A nanobody against the fission yeast metalloprotease SPCC1442.07c

The surface covered by this nanobody was a patch of strands and adjoining loops, where acidic side chains and histidines lay alongside valine and leucine. It belonged to SPCC1442.07c, a ubiquitin and WLM domain-containing metalloprotease from Schizosaccharomyces pombe. Every structure and every change in binding described here came from computer prediction, with nothing measured at the bench.

The target sequence was: GSIYTFNELVVLDYPHKDRALRYLERLRDDTGIKKIMDSHRWTVPLLSEMDPAEHTRHDSKTLGLNHNQGAHIELRLRTDRYDGFRDYKTVKSTLIHQLTHNVHGEHDSSFWELFRQLTKEADAADLL

The starting nanobody, 117 residues long, was: QVQLQESGGGLVQAGGSLRLSCAASGSIDSIKSMGWYRQAPGKQRELVAVILYDRLVYADSVKGRFTISRDNAKNTVYLQMDSLRPEDTAVYYCNADLRSPDGDAYWGQGTQVTVSS

Predicted complex (target, then binder):
């Protein structure tokens, strides 16, 4: 298979962890995500579930993190109650947001232009 | 801020063993993961082994040969590398990822591991 993918998928030891792992597998195998990873030649060594108990900001929860230009990407998969999962479209959009950080560290106009372009690329691939 | 001090690299014959150490100091309470990545010339950086919270994560290529462990009293992680192969030759970088909302990460200077046939 393509080397432009997510190599290790890691979930936490919370209830329904098999569903959390399938969630990450669904993202890795998503036609749109695969297309943008291939087109931009991105490899992410570690994609992991963000701890649902982690409070990263007082006024909002961080939905994803990109450590060191894609060496490790984290995604918040669960709701605040741990027993539910966030909407797939929202999490997929968060992943695209984190992949945009492989190129742009700040949320400037270049970041948002690339984010919009990646979203369009992924959406187009899903329709084909 | 977090500072990482690596040690333990070197030259070894195939089939041999090495032990890498990485000690963390500074704002260590914010660390969520520590471990090693490696990069060989002309190749992309790859994960070797990390402790993410309390989970041990290994690349498939090193499973069964490498063991990561942690000494919490010393804030140090160790990578025991057994049954070394020439393909393991690379610069090994210690890494720490923080709980911070900005995704802060710190890297060691890198230590060369060379496995001769």

Residues are numbered sequentially along each chain, with no antibody numbering scheme. At the start, the binder's CDR1 faced the target's Glu54 and Glu74, CDR2 lay along the stretch from Glu8 to Leu12, and CDR3 reached His67, His72 and Glu54. Framework residues added contacts around the target's Leu46, Asn68 and Ala71. Each mutant was built on the best design so far, which we will call the reference, and compared with it.

The first edit was Asp104 to Pro in CDR3, where the aspartate only grazed the target's His67. Introducing it was predicted to lower binding, so it was dropped. The proline made no steady contact, the binder's Gly103 lost its backbone hydrogen bond to His67, and its Arg99 came off the target's Glu54. Proline restricts the backbone, so it may have bent the loop away from a favorable shape.

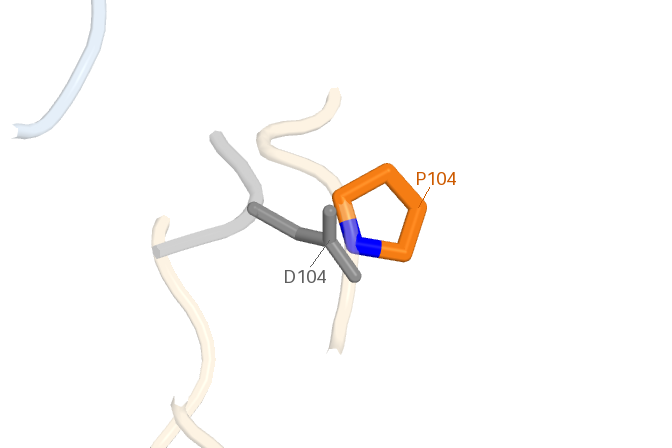
Asp104 to Pro, with the old side chain in gray and the new in orange; target residues, blue in these close-ups, are too distant to appear here. Only one of the repeated predictions is pictured each time, with dashes for its possible hydrogen bonds; the discussion ignores those that don't recur across predictions.

Next came Tyr58 to Ile in CDR2, at a position that just brushed the target's Glu8. By the prediction, this probably left the binder holding on about as tightly, and the reference stood. Isoleucine brushed Glu8 just as lightly, which suggested that the ring had been doing little at the interface.

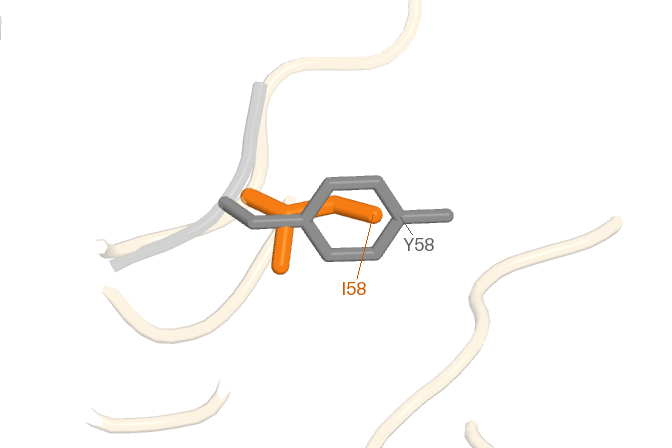
Tyr58 to Ile, with no target residue near enough to be drawn.

Also in CDR2, Val50 to Leu changed a residue that had only slight contact with the target's Leu46. This did not appreciably alter the predicted affinity and was not kept. The longer leucine did pack against Leu46, and the binder's Leu47 and Arg55 gained contacts with the target's Glu8 and Leu12. However, its Leu52, Val57 and Arg99 lost their packing on Val10, Glu8 and Glu54, respectively, so gains and losses may have cancelled.

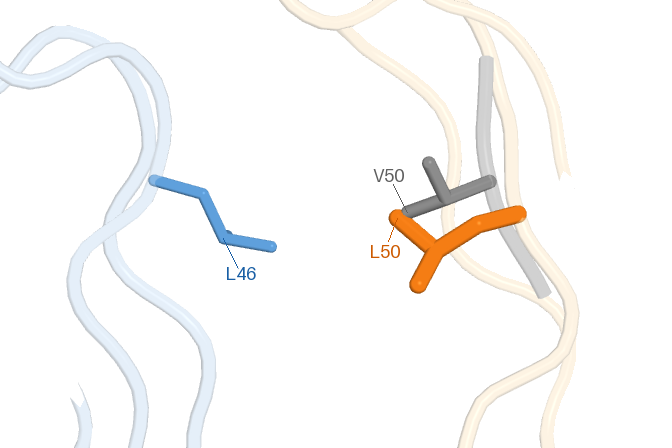
Val50 to Leu, beside the target's Leu46.

In CDR1 the edit was Lys32 to Pro. The lysine had formed salt bridges with the target's Glu54 and Glu74 and also rested against Glu74. The computed outcome was a severely destabilized complex, and the reference was retained. The mutant could not be placed on the target with confidence, so there were no new contacts to read. Losing a positive charge between two carboxylates was a likely cause, though proline may also have distorted the loop.

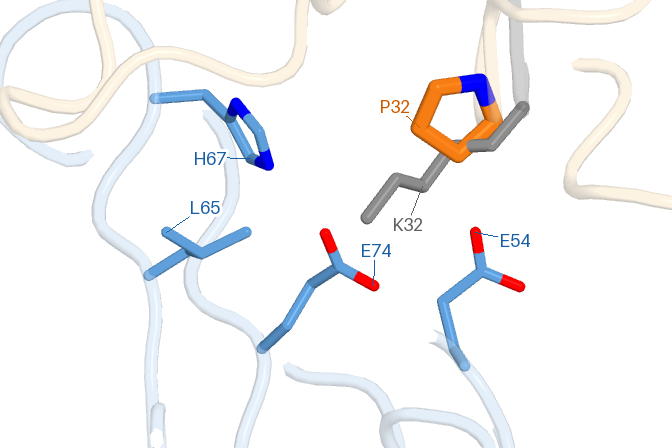
Lys32 to Pro, with the target's Glu54, Leu65, His67 and Glu74.

One mutant combined Val57 to Arg in CDR2 with Asp97 to Tyr in CDR3. The valine had packed against the target's Glu8 and Val10, while the aspartate lay against His67 and hydrogen-bonded to His72. Predicted affinity worsened sharply, and both edits were discarded. No reliable binding arrangement emerged. Each edit put a much larger side chain into an occupied spot, so crowding was plausible, but neither could be blamed individually.

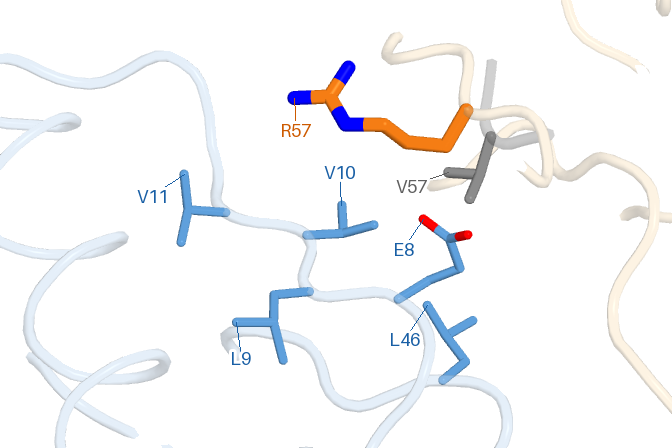
Val57 to Arg, with the target's Glu8, Leu9, Val10, Val11 and Leu46.

Asp97 to Asn then changed that same neighbor of the target's His67 and His72 by itself. With this edit, the modelled complex seemed about as tightly bound, and the reference stayed. Asparagine kept both the packing and the hydrogen bond, although the binder's Arg99 slipped off Glu54. Since asparagine has nearly the shape of aspartate but is neutral, the negative charge appeared unnecessary.

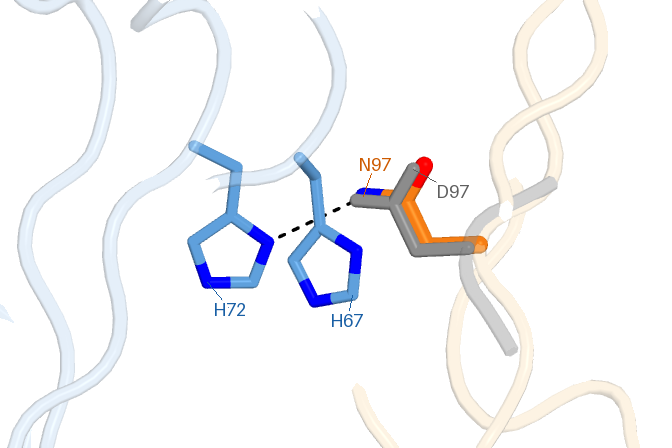
Asp97 to Asn, with the target's His67 and His72.

One step along CDR3 came Leu98 to Pro, where the leucine made only glancing contact with the target's His67. Introducing this proline was expected to lower binding, and it was set aside. Its own contact remained marginal, and the binder's Pro101 gained packing on the target's Leu65. Meanwhile the binder's Gly103 lost its hydrogen bond to His67, Arg99 left Glu54, and Leu52 left Val10. As at position 104, a constrained backbone probably reshaped the loop.

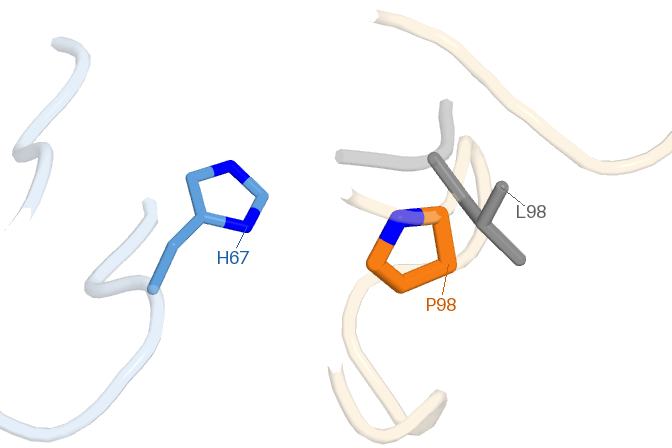
Leu98 to Pro, next to the target's His67.

Another mutant paired Ser33 to Ala in CDR1 with Arg55 to Lys in CDR2. The serine had scarcely reached the target's His72, and the arginine had hydrogen-bonded to the backbone of Val11. The pair probably left the binder gripping more tightly, according to the prediction, and this became the reference. Ala33 made no steady contact, but Lys55 lay along the target's Val10, Val11 and Leu12 and formed a salt bridge with Asp13. The binder's Leu47 also picked up Glu8. Lysine's flexible carbon chain and charged tip seemed suited to a greasy stretch ending in an acid, although neither edit was tested alone.

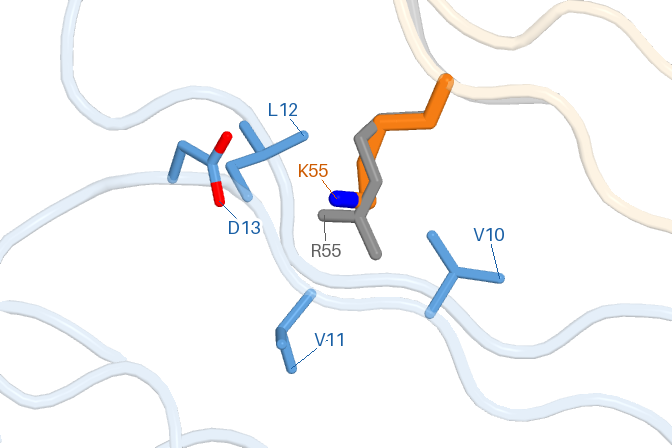
Arg55 to Lys, with the target's Val10, Val11, Leu12 and Asp13.

Asp97 to Arg returned to the CDR3 position facing the target's His67 and His72. This change greatly decreased the predicted affinity and was not carried forward. The mutant had no trustworthy placement on the target. Because neutral asparagine had been tolerated, the likely trouble was arginine's length or positive charge, more than the loss of the acid.

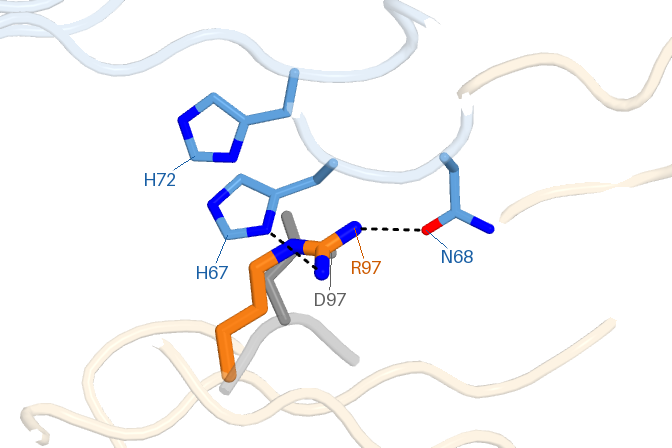
Asp97 to Arg, with the target's His67, Asn68 and His72.

Tyr53 to Phe in CDR2 arrived together with Pro101 to Leu in CDR3. In the reference, the tyrosine packed against the target's Leu12 and Asp51 and hydrogen-bonded to Glu54, while the proline rested on the target's Thr56 and Arg57. The predicted outcome was a much less stable complex, so the reference held. Phe53 kept only Leu12, and Leu101 moved to the target's His55, packing there and making a backbone hydrogen bond. Among other shifts, the binder's Lys55 lost its salt bridge to Asp13. The missing hydroxyl, the altered loop, or both could have been responsible.

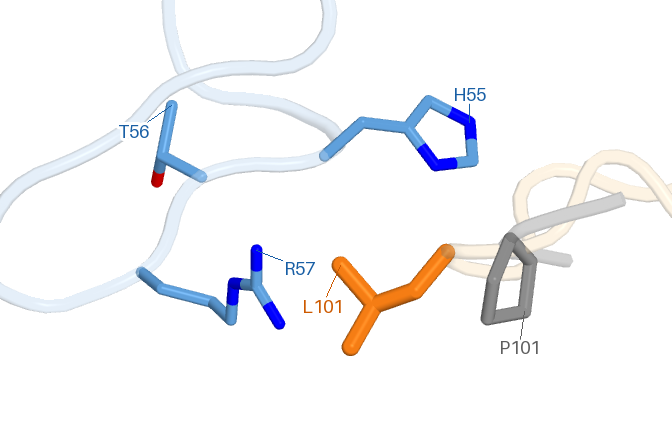
Pro101 to Leu, with the target's His55, Thr56 and Arg57.

Tyr58 to Phe revisited the CDR2 residue that skimmed the target's Glu8. Computed affinity was roughly maintained, and the tyrosine stayed. Phenylalanine skimmed Glu8 too, while the binder's Leu47 traded Glu8 for Leu46. Together with the isoleucine result, this suggested a peripheral position needing neither hydroxyl nor ring.

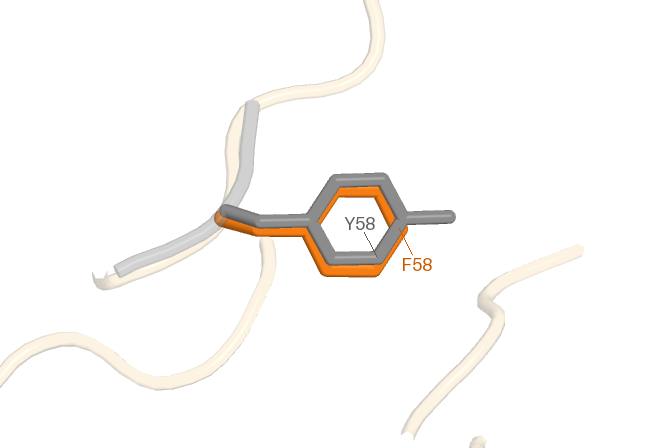
Tyr58 to Phe, with no target residue within drawing range.

In CDR3, Asp102 to Lys was combined with Gly103 to Lys. The aspartate had formed a salt bridge with the target's Arg57, and the glycine a backbone hydrogen bond with His67. With both edits, the modelled complex seemed about as tightly bound, and neither was adopted. The lysines made no steady contacts, though the binder's Asp97 gained a hydrogen bond to the target's Asn68. The two lost interactions were apparently dispensable or compensated, so the Gly103 bond alone was unlikely to explain the cost of the CDR3 prolines.

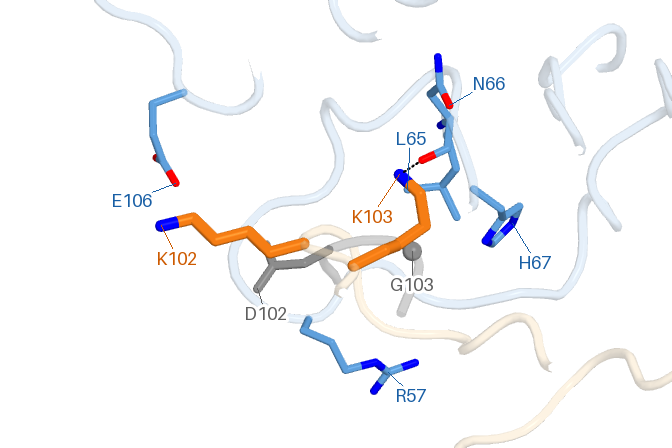
Asp102 to Lys and Gly103 to Lys, with the target's Arg57, Leu65, Asn66, His67 and Glu106.

Lys32 to Asn again replaced the CDR1 residue bridging the target's Glu54 and Glu74. Introducing asparagine was predicted to lower binding drastically, and the lysine stayed. Asn32 managed only a hydrogen bond to Glu74, and the binder's Tyr53 lost its hold on Asp51 and Glu54. Asparagine lacks proline's rigid ring, so the two results together pointed to a need for lysine's reach and positive charge.

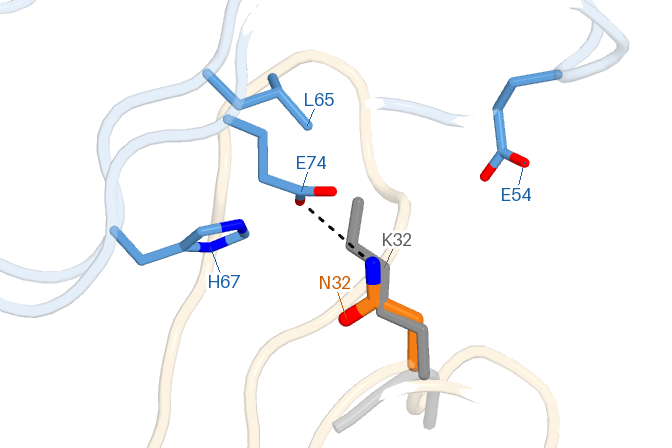
Lys32 to Asn, with the target's Glu54, Leu65, His67 and Glu74.

Ala105 to Gln changed a CDR3 residue that sat just within reach of the target's His67 and Asn68. In the prediction, this probably left the binder attached more tightly, and the mutant became the reference. Gln105 hydrogen-bonded to Asn68, and the binder shifted on the target. Its framework Tyr37 gave up packing on Pro45 and a backbone hydrogen bond to Ala71, instead packing against Asn68 and hydrogen-bonding to it. The binder's Leu52 gained His72, while Lys32 lost its packing on Glu74. The longer amide seemed to reach a partner that alanine could not, though the repositioning may have contributed as well.

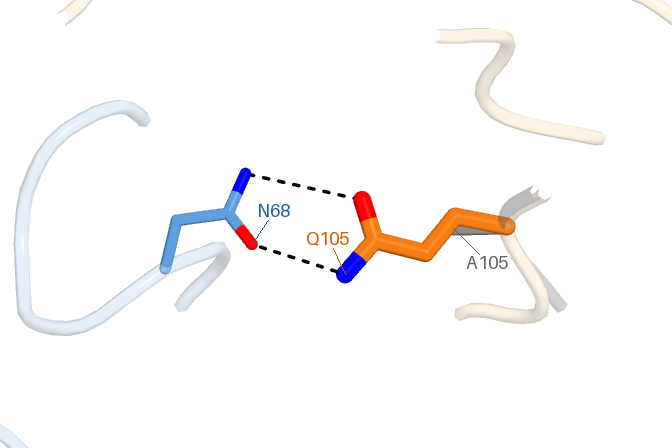
Ala105 to Gln beside the target's Asn68, with the old binder superimposed on the new pose.

Then came Asp97 to Leu in CDR3. After the shift, the aspartate had only faint contact with the target's His67 and His72. This change increased the predicted affinity and was kept. Leu97 packed against His67, and the binder's Lys32 gained packing on Glu54, while its Tyr37 came off Ala71. With the His72 hydrogen bond already gone, a nonpolar side chain likely suited the histidine ring better than an unpaired carboxylate. A preference for moderate size would also fit the asparagine, arginine and tyrosine mutants, although those were made before the shift.

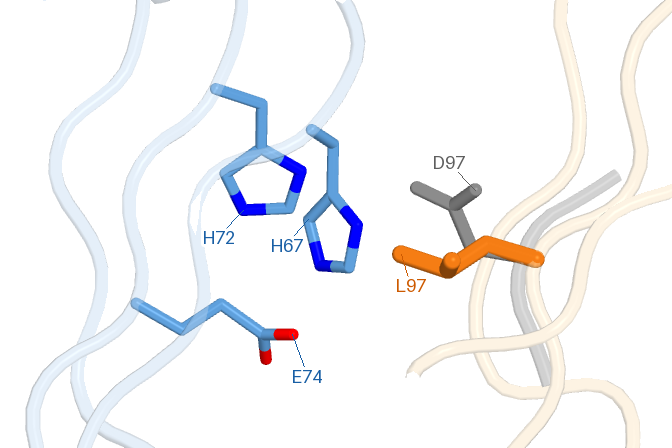
Asp97 to Leu, with the target's His67, His72 and Glu74.

That mutant was the best design overall, carrying Ser33 to Ala, Arg55 to Lys, Asp97 to Leu and Ala105 to Gln. It was predicted to bind far better than the starting nanobody, with a confidently modelled interface.

Its sequence was: QVQLQESGGGLVQAGGSLRLSCAASGSIDSIKAMGWYRQAPGKQRELVAVILYDKLVYADSVKGRFTISRDNAKNTVYLQMDSLRPEDTAVYYCNALLRSPDGDQYWGQGTQVTVSS

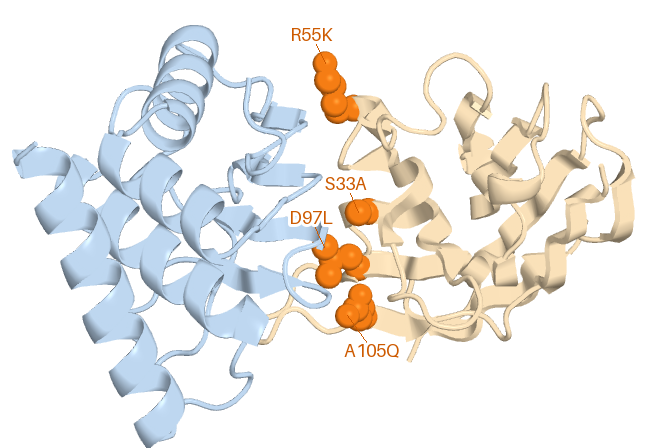
The final complex, with the target in pale blue, the binder in pale orange, and side chains that differ from the start as orange spheres.

So what did this target want? Most clearly, the predictions favored a long, positive side chain at binder position 32, between the target's Glu54 and Glu74. In the final model, the binder's Arg99 also paired with the target's Asp51 and Glu54, and Tyr53 hydrogen-bonded to Glu54 while packing on Leu12. Around the target's Asn68, the predictions favored a glutamine at binder position 105, supported by framework Tyr37 and Trp107. Against His67 they favored a medium-sized nonpolar residue at position 97, at least once Gln105 was present.

The target's Val10 and Leu46 were covered by the binder's Leu47, Leu52, Val57 and Lys55. That lysine, favored only in company with Ala33, ended up packing on Val10 without its earlier salt bridge. Binder positions 50, 58, 102 and 103 tolerated the edits tried. The predictions argued against giving up Lys32, placing proline at 98 or 104, or placing arginine at 97. They also disfavored Arg57 with Tyr97, and Phe53 with Leu101, each judged only as a pair.